# Mutating a minibinder against Azorhizobium acetolactate synthase

The target was acetolactate synthase from Azorhizobium, possibly a single domain of it.

Target sequence: MSDHAQVPAGAHYRLVVEAAADANVLLRLLEPFVIHDVLPHRIDVAHANDALQVELEITAAPEIADRLESRLRAMVPVFDVAMACLRPAPVLTAA

Starting binder sequence: MSEEELRREYEEKLEKRAMSFMKMFKKLKENGGFTPEEIERMEENAEKWLERLMEELEEELEEALEELEEQ

All structures and outcomes below were computed rather than measured, and real binding may differ from these predictions.

## 1. Arg17Met

Arg17Met, in the binder's first helix, underperformed the starting design in silico and was dropped. Arginine had rested against Val34 of the target, whereas the variant could not be placed on the target with confidence. Methionine might seem a natural partner for valine, so the old contact alone did not explain the decline.

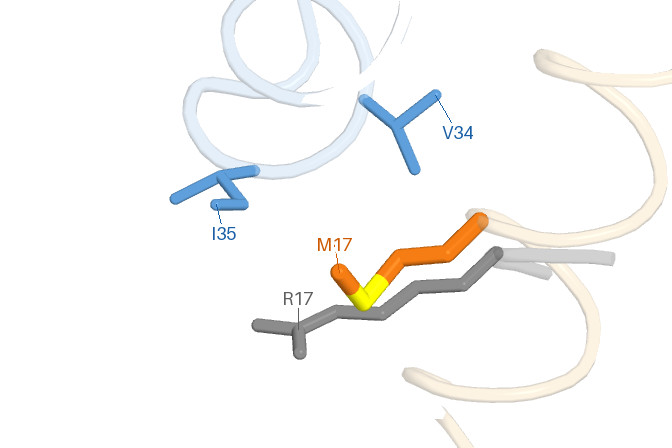
Arg17Met beside target Val34 and Ile35, with the old side chain in gray, the new one in orange and the target's residues in blue. In every panel, a dashed line is a polar contact in that particular model; only those that persist from model to model count as bonds in the text.

## 2. Phe21Leu

Phe21Leu, one turn further along that helix, underperformed the starting design by a wide margin in silico. The phenyl ring had lain against the target's Leu30 and Val34, and without it no reliable binding arrangement emerged. Leucine is also hydrophobic, but it probably could not replace the ring's broad, flat surface. Phe21 was retained.

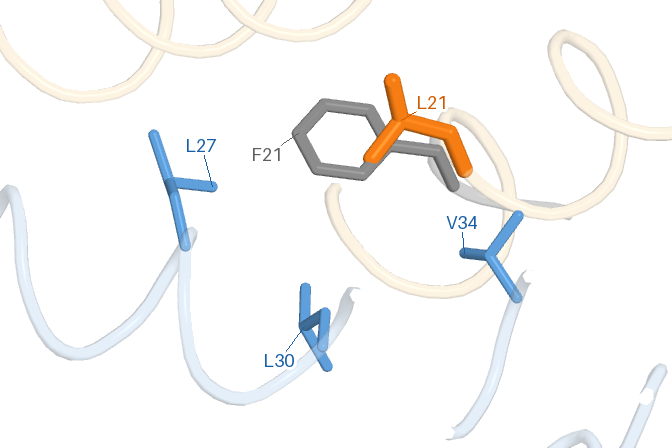
Phe21Leu with target Leu27, Leu30 and Val34.

## 3. Met24Pro and Gly32His

The variant combining Met24Pro and Gly32His, both in the first helix, greatly underperformed in silico and was discarded. Met24 had been central to the interface, touching target Leu30, Phe33, Val34, Leu39, Pro40 and Ile43, while Gly32 only grazed target Val45 and His47. The variant's position on the target was uncertain. Proline removes a long nonpolar side chain and disrupts a helix's hydrogen bonding, making it the likelier cause, although histidine could also have crowded the target.

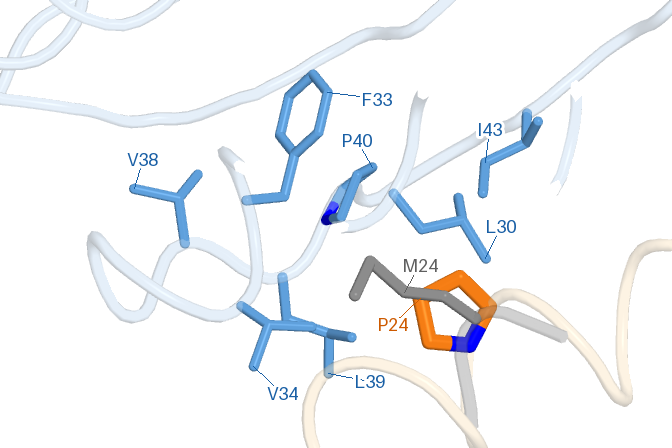
Met24Pro, with the variant laid onto the earlier design's pose, among target Leu30, Phe33, Val34, Val38, Leu39, Pro40 and Ile43.

## 4. Glu11Ala and Asn45Gly

Together, Glu11Ala and Asn45Gly outperformed the starting design in silico, and this variant became the best design so far. Binder position 11, in the first helix, had no consistent contact with the target before or after. In the second helix, Asn45 had sat against target Asn24, whereas glycine only brushed target Asn24 and Leu27. Removing a polar side chain may have eased the fit there, or alanine may have steadied the first helix; the two effects could not be separated.

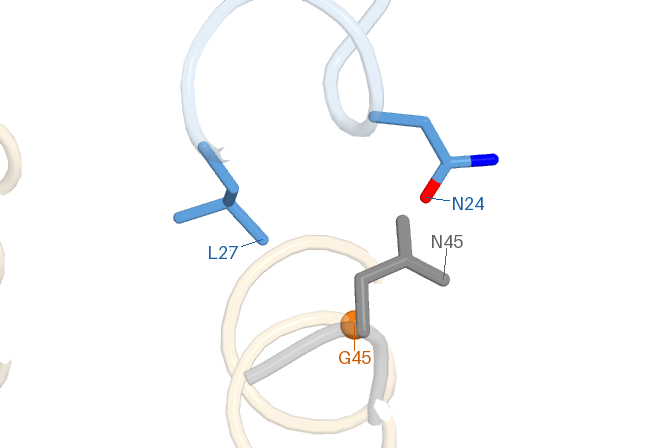
Asn45Gly near target Asn24 and Leu27.

## 5. Phe25Leu and Ala46Gly

With Phe25Leu in the first helix and Ala46Gly in the second, the binder underperformed the best design so far in silico, and neither mutation was kept. Leucine preserved the phenylalanine's contact with target Leu27, and position 46 remained at the fringe of that same residue. The contacts therefore offered little explanation. One possibility was that a second glycine, directly after the binder's Gly45, made the helix too flexible.

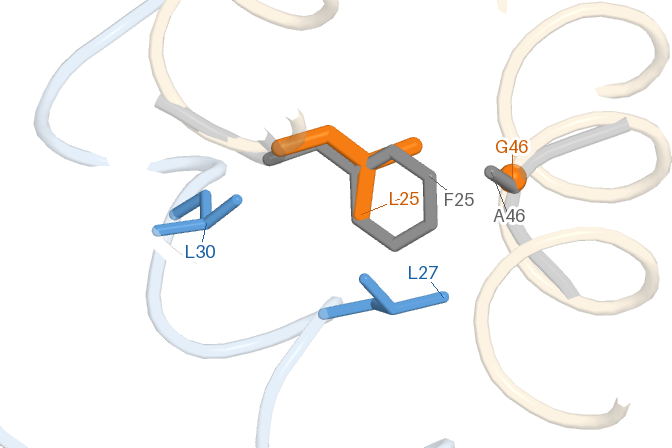
Phe25Leu and Ala46Gly near target Leu27 and Leu30.

## 6. Leu28Trp and Gly32Val

Leu28Trp and Gly32Val, a turn apart in the first helix, underperformed severely in silico and were rejected. Leu28 had nestled among target Leu26, Leu30 and Ile43, and the backbone of Gly32 had formed a hydrogen bond with target His47. The variant had no well-defined placement. Both mutations added bulk where the chains came close, so crowding was a plausible cause, though it could not be assigned to either one.

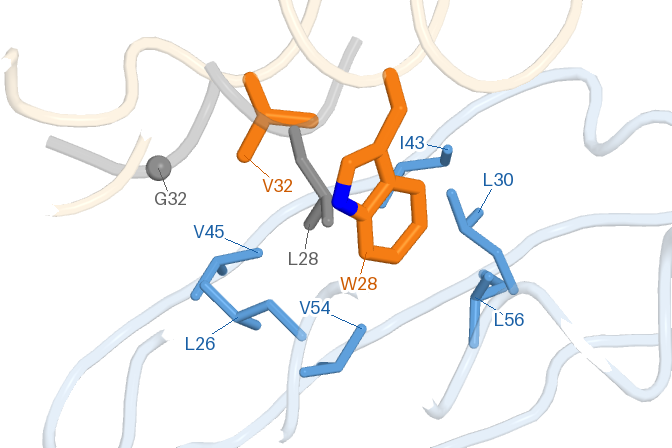
Leu28Trp and Gly32Val with target Leu26, Leu30, Ile43, Val45, Val54 and Leu56.

## 7. Arg17Asn and Gly45Asp

Pairing Arg17Asn with Gly45Asp gave a variant that heavily underperformed in silico and was not pursued. Arg17 had met target Val34, and Gly45 had lightly touched target Asn24 and Leu27; afterwards, the complex could not be modelled confidently. Asparagine lacks arginine's reach, and aspartate would bring a charge close to the target's nonpolar Leu27. Either change could have been responsible.

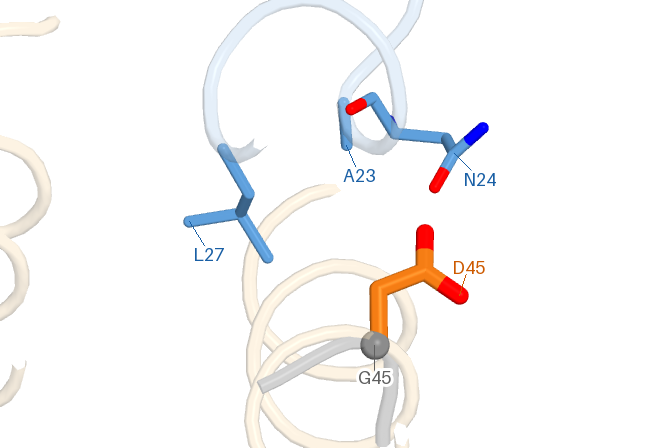
Gly45Asp near target Ala23, Asn24 and Leu27.

## 8. Lys27Met

Lys27Met, in the first helix, outperformed the best design so far by a large margin in silico and was carried forward. Lysine had contacted target Ile43, and methionine kept that contact while also reaching target Arg42. As a lone mutation, it accounted for the gain. An uncharged, flexible side chain probably suited this strand better, since it could cover the isoleucine without holding a positive charge near the arginine.

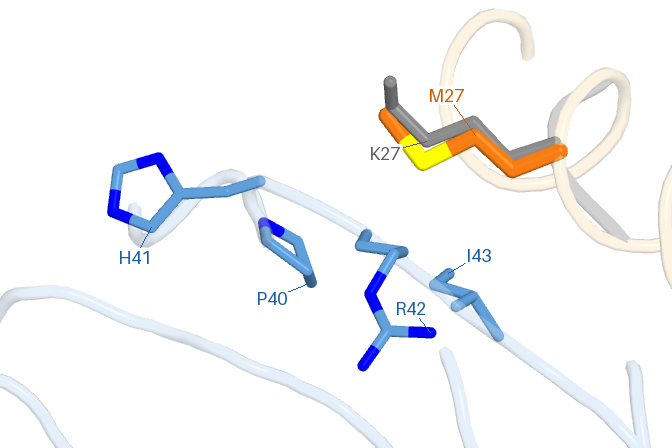
Lys27Met alongside target Pro40, His41, Arg42 and Ile43.

## 9. Leu28Ile and Met42Leu

The combination of Leu28Ile and Met42Leu outperformed the best design so far in silico and replaced it. In the first helix, Ile28 kept the contacts with target Leu26 and Leu30 but exchanged Ile43 for Val45. In the second, Leu42 retained target Ala23 and added Leu27. Elsewhere, the binder's Met27 gained a contact with target His41, while its Gly32 lost the backbone hydrogen bond to target His47. A closer nonpolar fit may have outweighed that loss, but neither mutation could be credited alone.

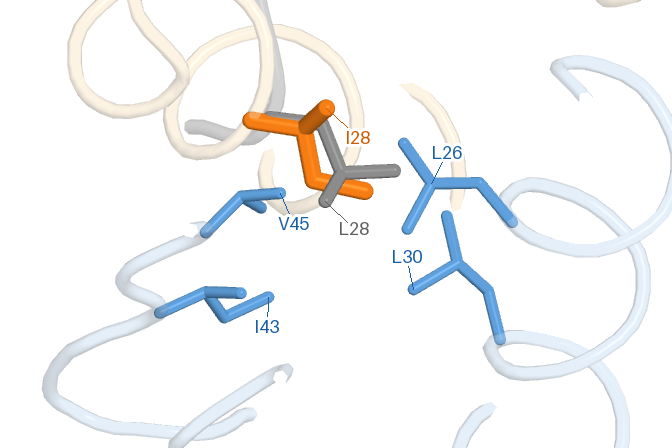
Leu28Ile among target Leu26, Leu30, Ile43 and Val45.

## 10. Phe21Leu

Tested on the updated binder, Phe21Leu again underperformed markedly in silico and was dropped. The ring had by now been resting on target Leu27 and Leu30, whereas leucine made only glancing contact with Leu30 and Val34. The binder's Leu42 also lost target Leu27. New contacts from binder Lys16, Met24 and Met27 to target Asp37, Val34 and Leu39, respectively, did not compensate. The smaller side chain apparently left part of the hydrophobic surface poorly covered.

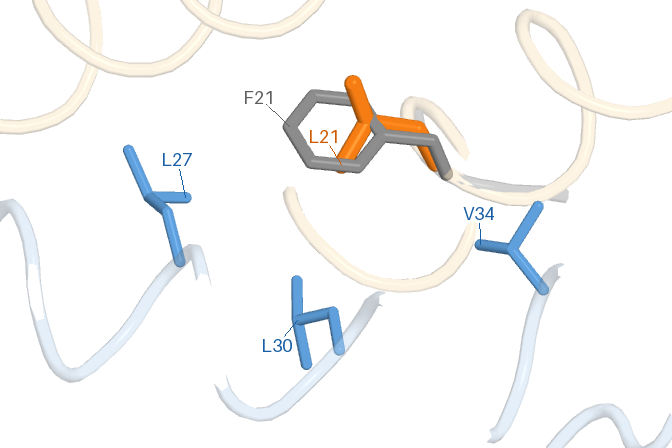
Phe21Leu beside target Leu27, Leu30 and Val34.

## 11. Phe21Met

Phe21Met underperformed the best design so far by a wide margin in silico, so phenylalanine stayed. Methionine touched target Leu30, Glu31 and Val34 but gave up Leu27, as did the binder's Phe25. Meanwhile, binder Met27 gained target Leu39, and binder Leu42 gained target Leu26. Taken with the leucine variants, this suggested that position 21 depended on the size and rigid shape of the ring, beyond hydrophobicity alone.

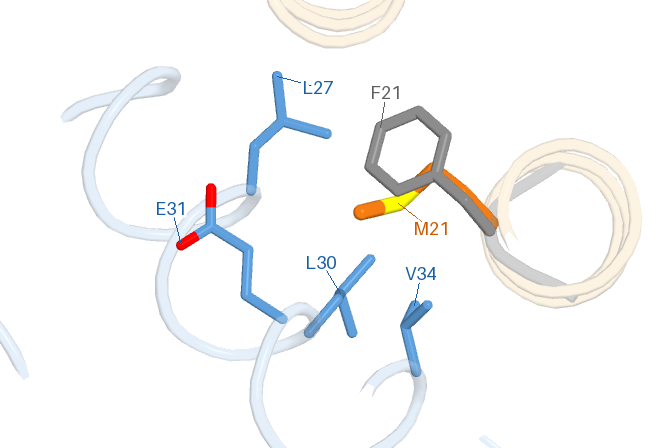
Phe21Met with target Leu27, Leu30, Glu31 and Val34.

## 12. Arg17Pro

The Arg17Pro variant underperformed in silico and was set aside. Arginine had leaned on target Val34, which proline scarcely reached. Proline may also have strained the first helix. However, helix-friendly methionine had fared poorly here too, so the preference probably involved something particular to arginine's side chain.

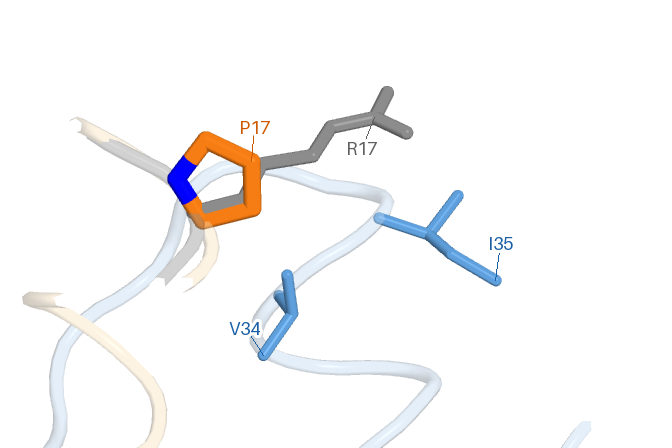
Arg17Pro near target Val34 and Ile35.

## 13. Arg41Ala and Trp49Phe

Arg41Ala and Trp49Phe, both in the second helix, jointly underperformed in silico and were not retained. Position 41 only skimmed target Ala23 with either side chain. Trp49 had hydrogen-bonded to target Glu31 and lain against both Glu31 and Val34, whereas phenylalanine kept just the packing against Glu31. Binder Met24 gained target Val34, and binder Met27 lost target His41. The changes at position 49 were the more obvious explanation, although this pair could not establish that.

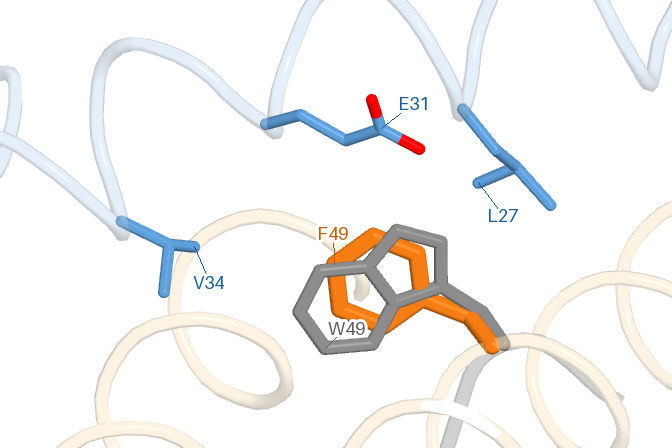
Trp49Phe near target Leu27, Glu31 and Val34.

## 14. Arg17Lys and Ala46Gly

A variant carrying Arg17Lys and Ala46Gly underperformed in silico, leaving the best design so far in place. Lysine preserved both the positive charge and the contact with target Val34, and glycine, like alanine, only grazed target Leu27. The contacts thus did not account for the result. Ala46Gly had now appeared in two unfavorable pairs, consistent with a loosened second helix, but lysine may also have been an imperfect substitute for arginine.

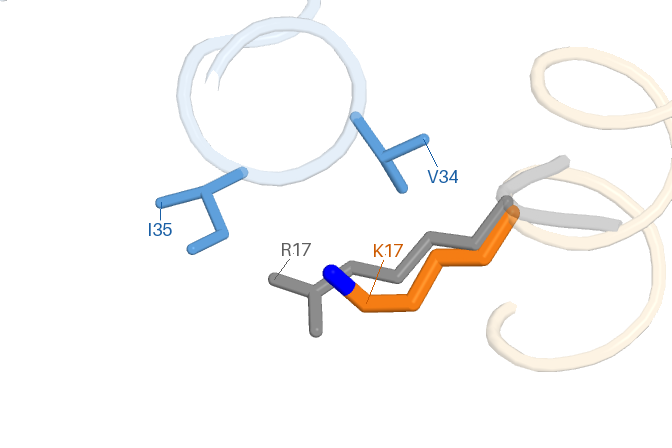
Arg17Lys beside target Val34 and Ile35.

## 15. Trp49Phe

On its own, Trp49Phe also underperformed in silico and was discarded. Phenylalanine still lay against target Glu31 but lost the hydrogen bond to it and the contact with target Val34. The binder's Glu56 also came close to target Glu31, bringing like charges together. This mutation was therefore enough to cause a decline, probably because tryptophan supplied both a wider ring system and an NH donor for the carboxylate.

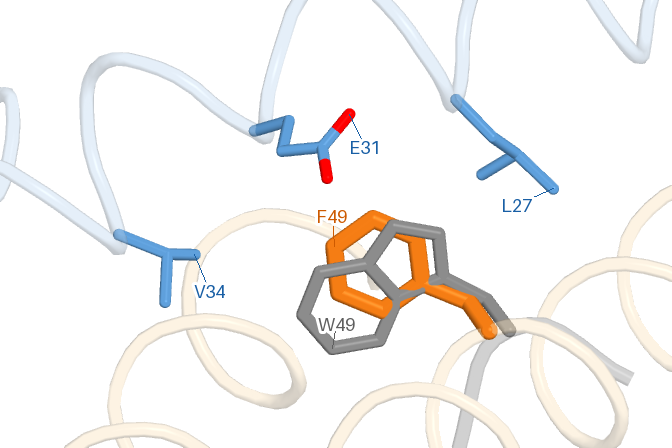
Trp49Phe, as a single mutation, with target Leu27, Glu31 and Val34.

## 16. Met19Arg and Asn31Ser

Met19Arg and Asn31Ser, both in the first helix, performed on a par with the best design so far in silico and were not adopted. Position 19 made no lasting contact with the target in either form. Asn31 had hydrogen-bonded to the backbone of target Ile43, whereas serine bonded to the backbone of Val45 and touched Asp44. One polar link to the strand seemed to have substituted for another.

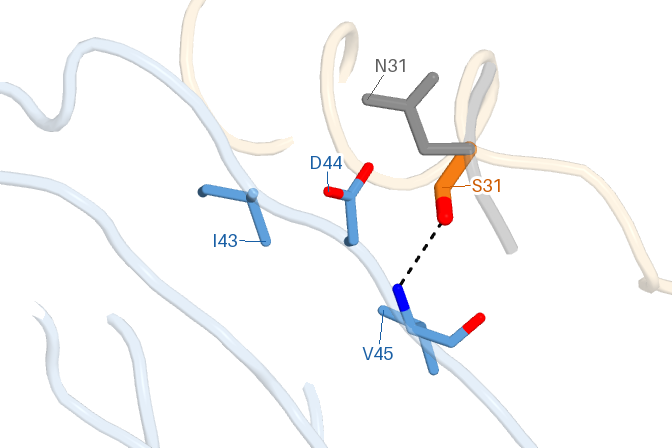
Asn31Ser alongside target Ile43, Asp44 and Val45.

## 17. Phe25Leu

Phe25Leu alone roughly matched the best design so far in silico, and Phe25 was kept. The ring had rested on target Leu27, while leucine made only light contact with Leu27 and Leu30. Position 25 thus appeared more tolerant than position 21. This also pointed toward Ala46Gly as the liability in variant 5, although the binder had changed in the meantime.

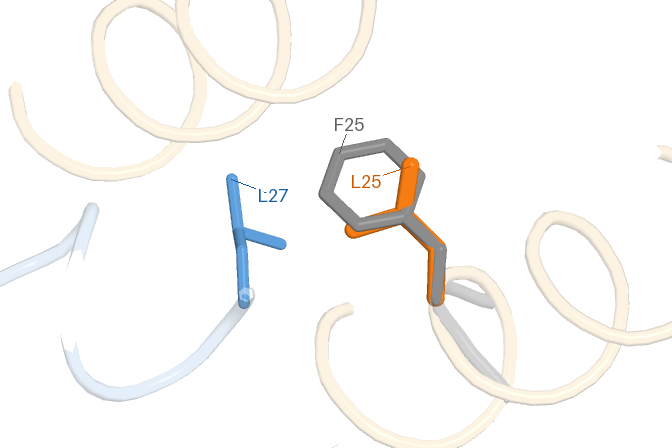
Phe25Leu near target Leu27.

## The final design

The best design overall was variant 9, which carried Glu11Ala, Lys27Met, Leu28Ile, Met42Leu and Asn45Gly. It greatly outperformed the starting design in silico, and its interface was predicted with confidence.

Final binder sequence: MSEEELRREYAEKLEKRAMSFMKMFKMIKENGGFTPEEIERLEEGAEKWLERLMEELEEELEEALEELEEQ

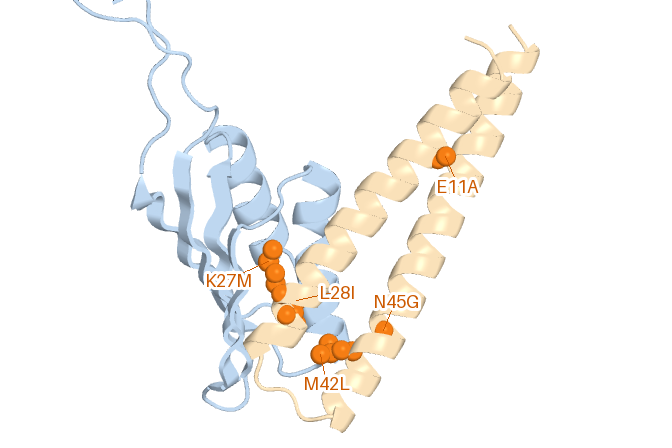
The final complex, with the target in pale blue, the binder in pale orange and the side chains that differ from the start as orange spheres.

## What the predictions favored against this target

The predictions favored close nonpolar coverage of the target's helical patch at Leu26, Leu27, Leu30, Phe33 and Val34, and of the neighboring strand. On the binder, this meant an aromatic ring at position 21, methionine at 24 bridging the two surfaces, and uncharged methionine at 27 along target His41 to Ile43. Ile28 and Leu42 were favored as a pair, and position 25 accepted phenylalanine or leucine. The binder's loop residue Phe34 covered target Leu26, Val45 and His47 but was never varied.

Around this core, the predictions preferred binder Trp49, which both packed against and hydrogen-bonded to target Glu31, and binder Arg17 beside target Val34. At position 31, either asparagine or serine could bond to the strand's backbone. An untested salt bridge joined binder Lys16 to target Asp37.

The changes to avoid, on these predictions, were leucine or methionine at binder position 21, phenylalanine at 49, and methionine or proline at 17. Proline at 24, tryptophan at 28, larger residues at 32, aspartate at 45 and glycine at 46 appeared only in unfavorable pairs, so the evidence against each was less direct.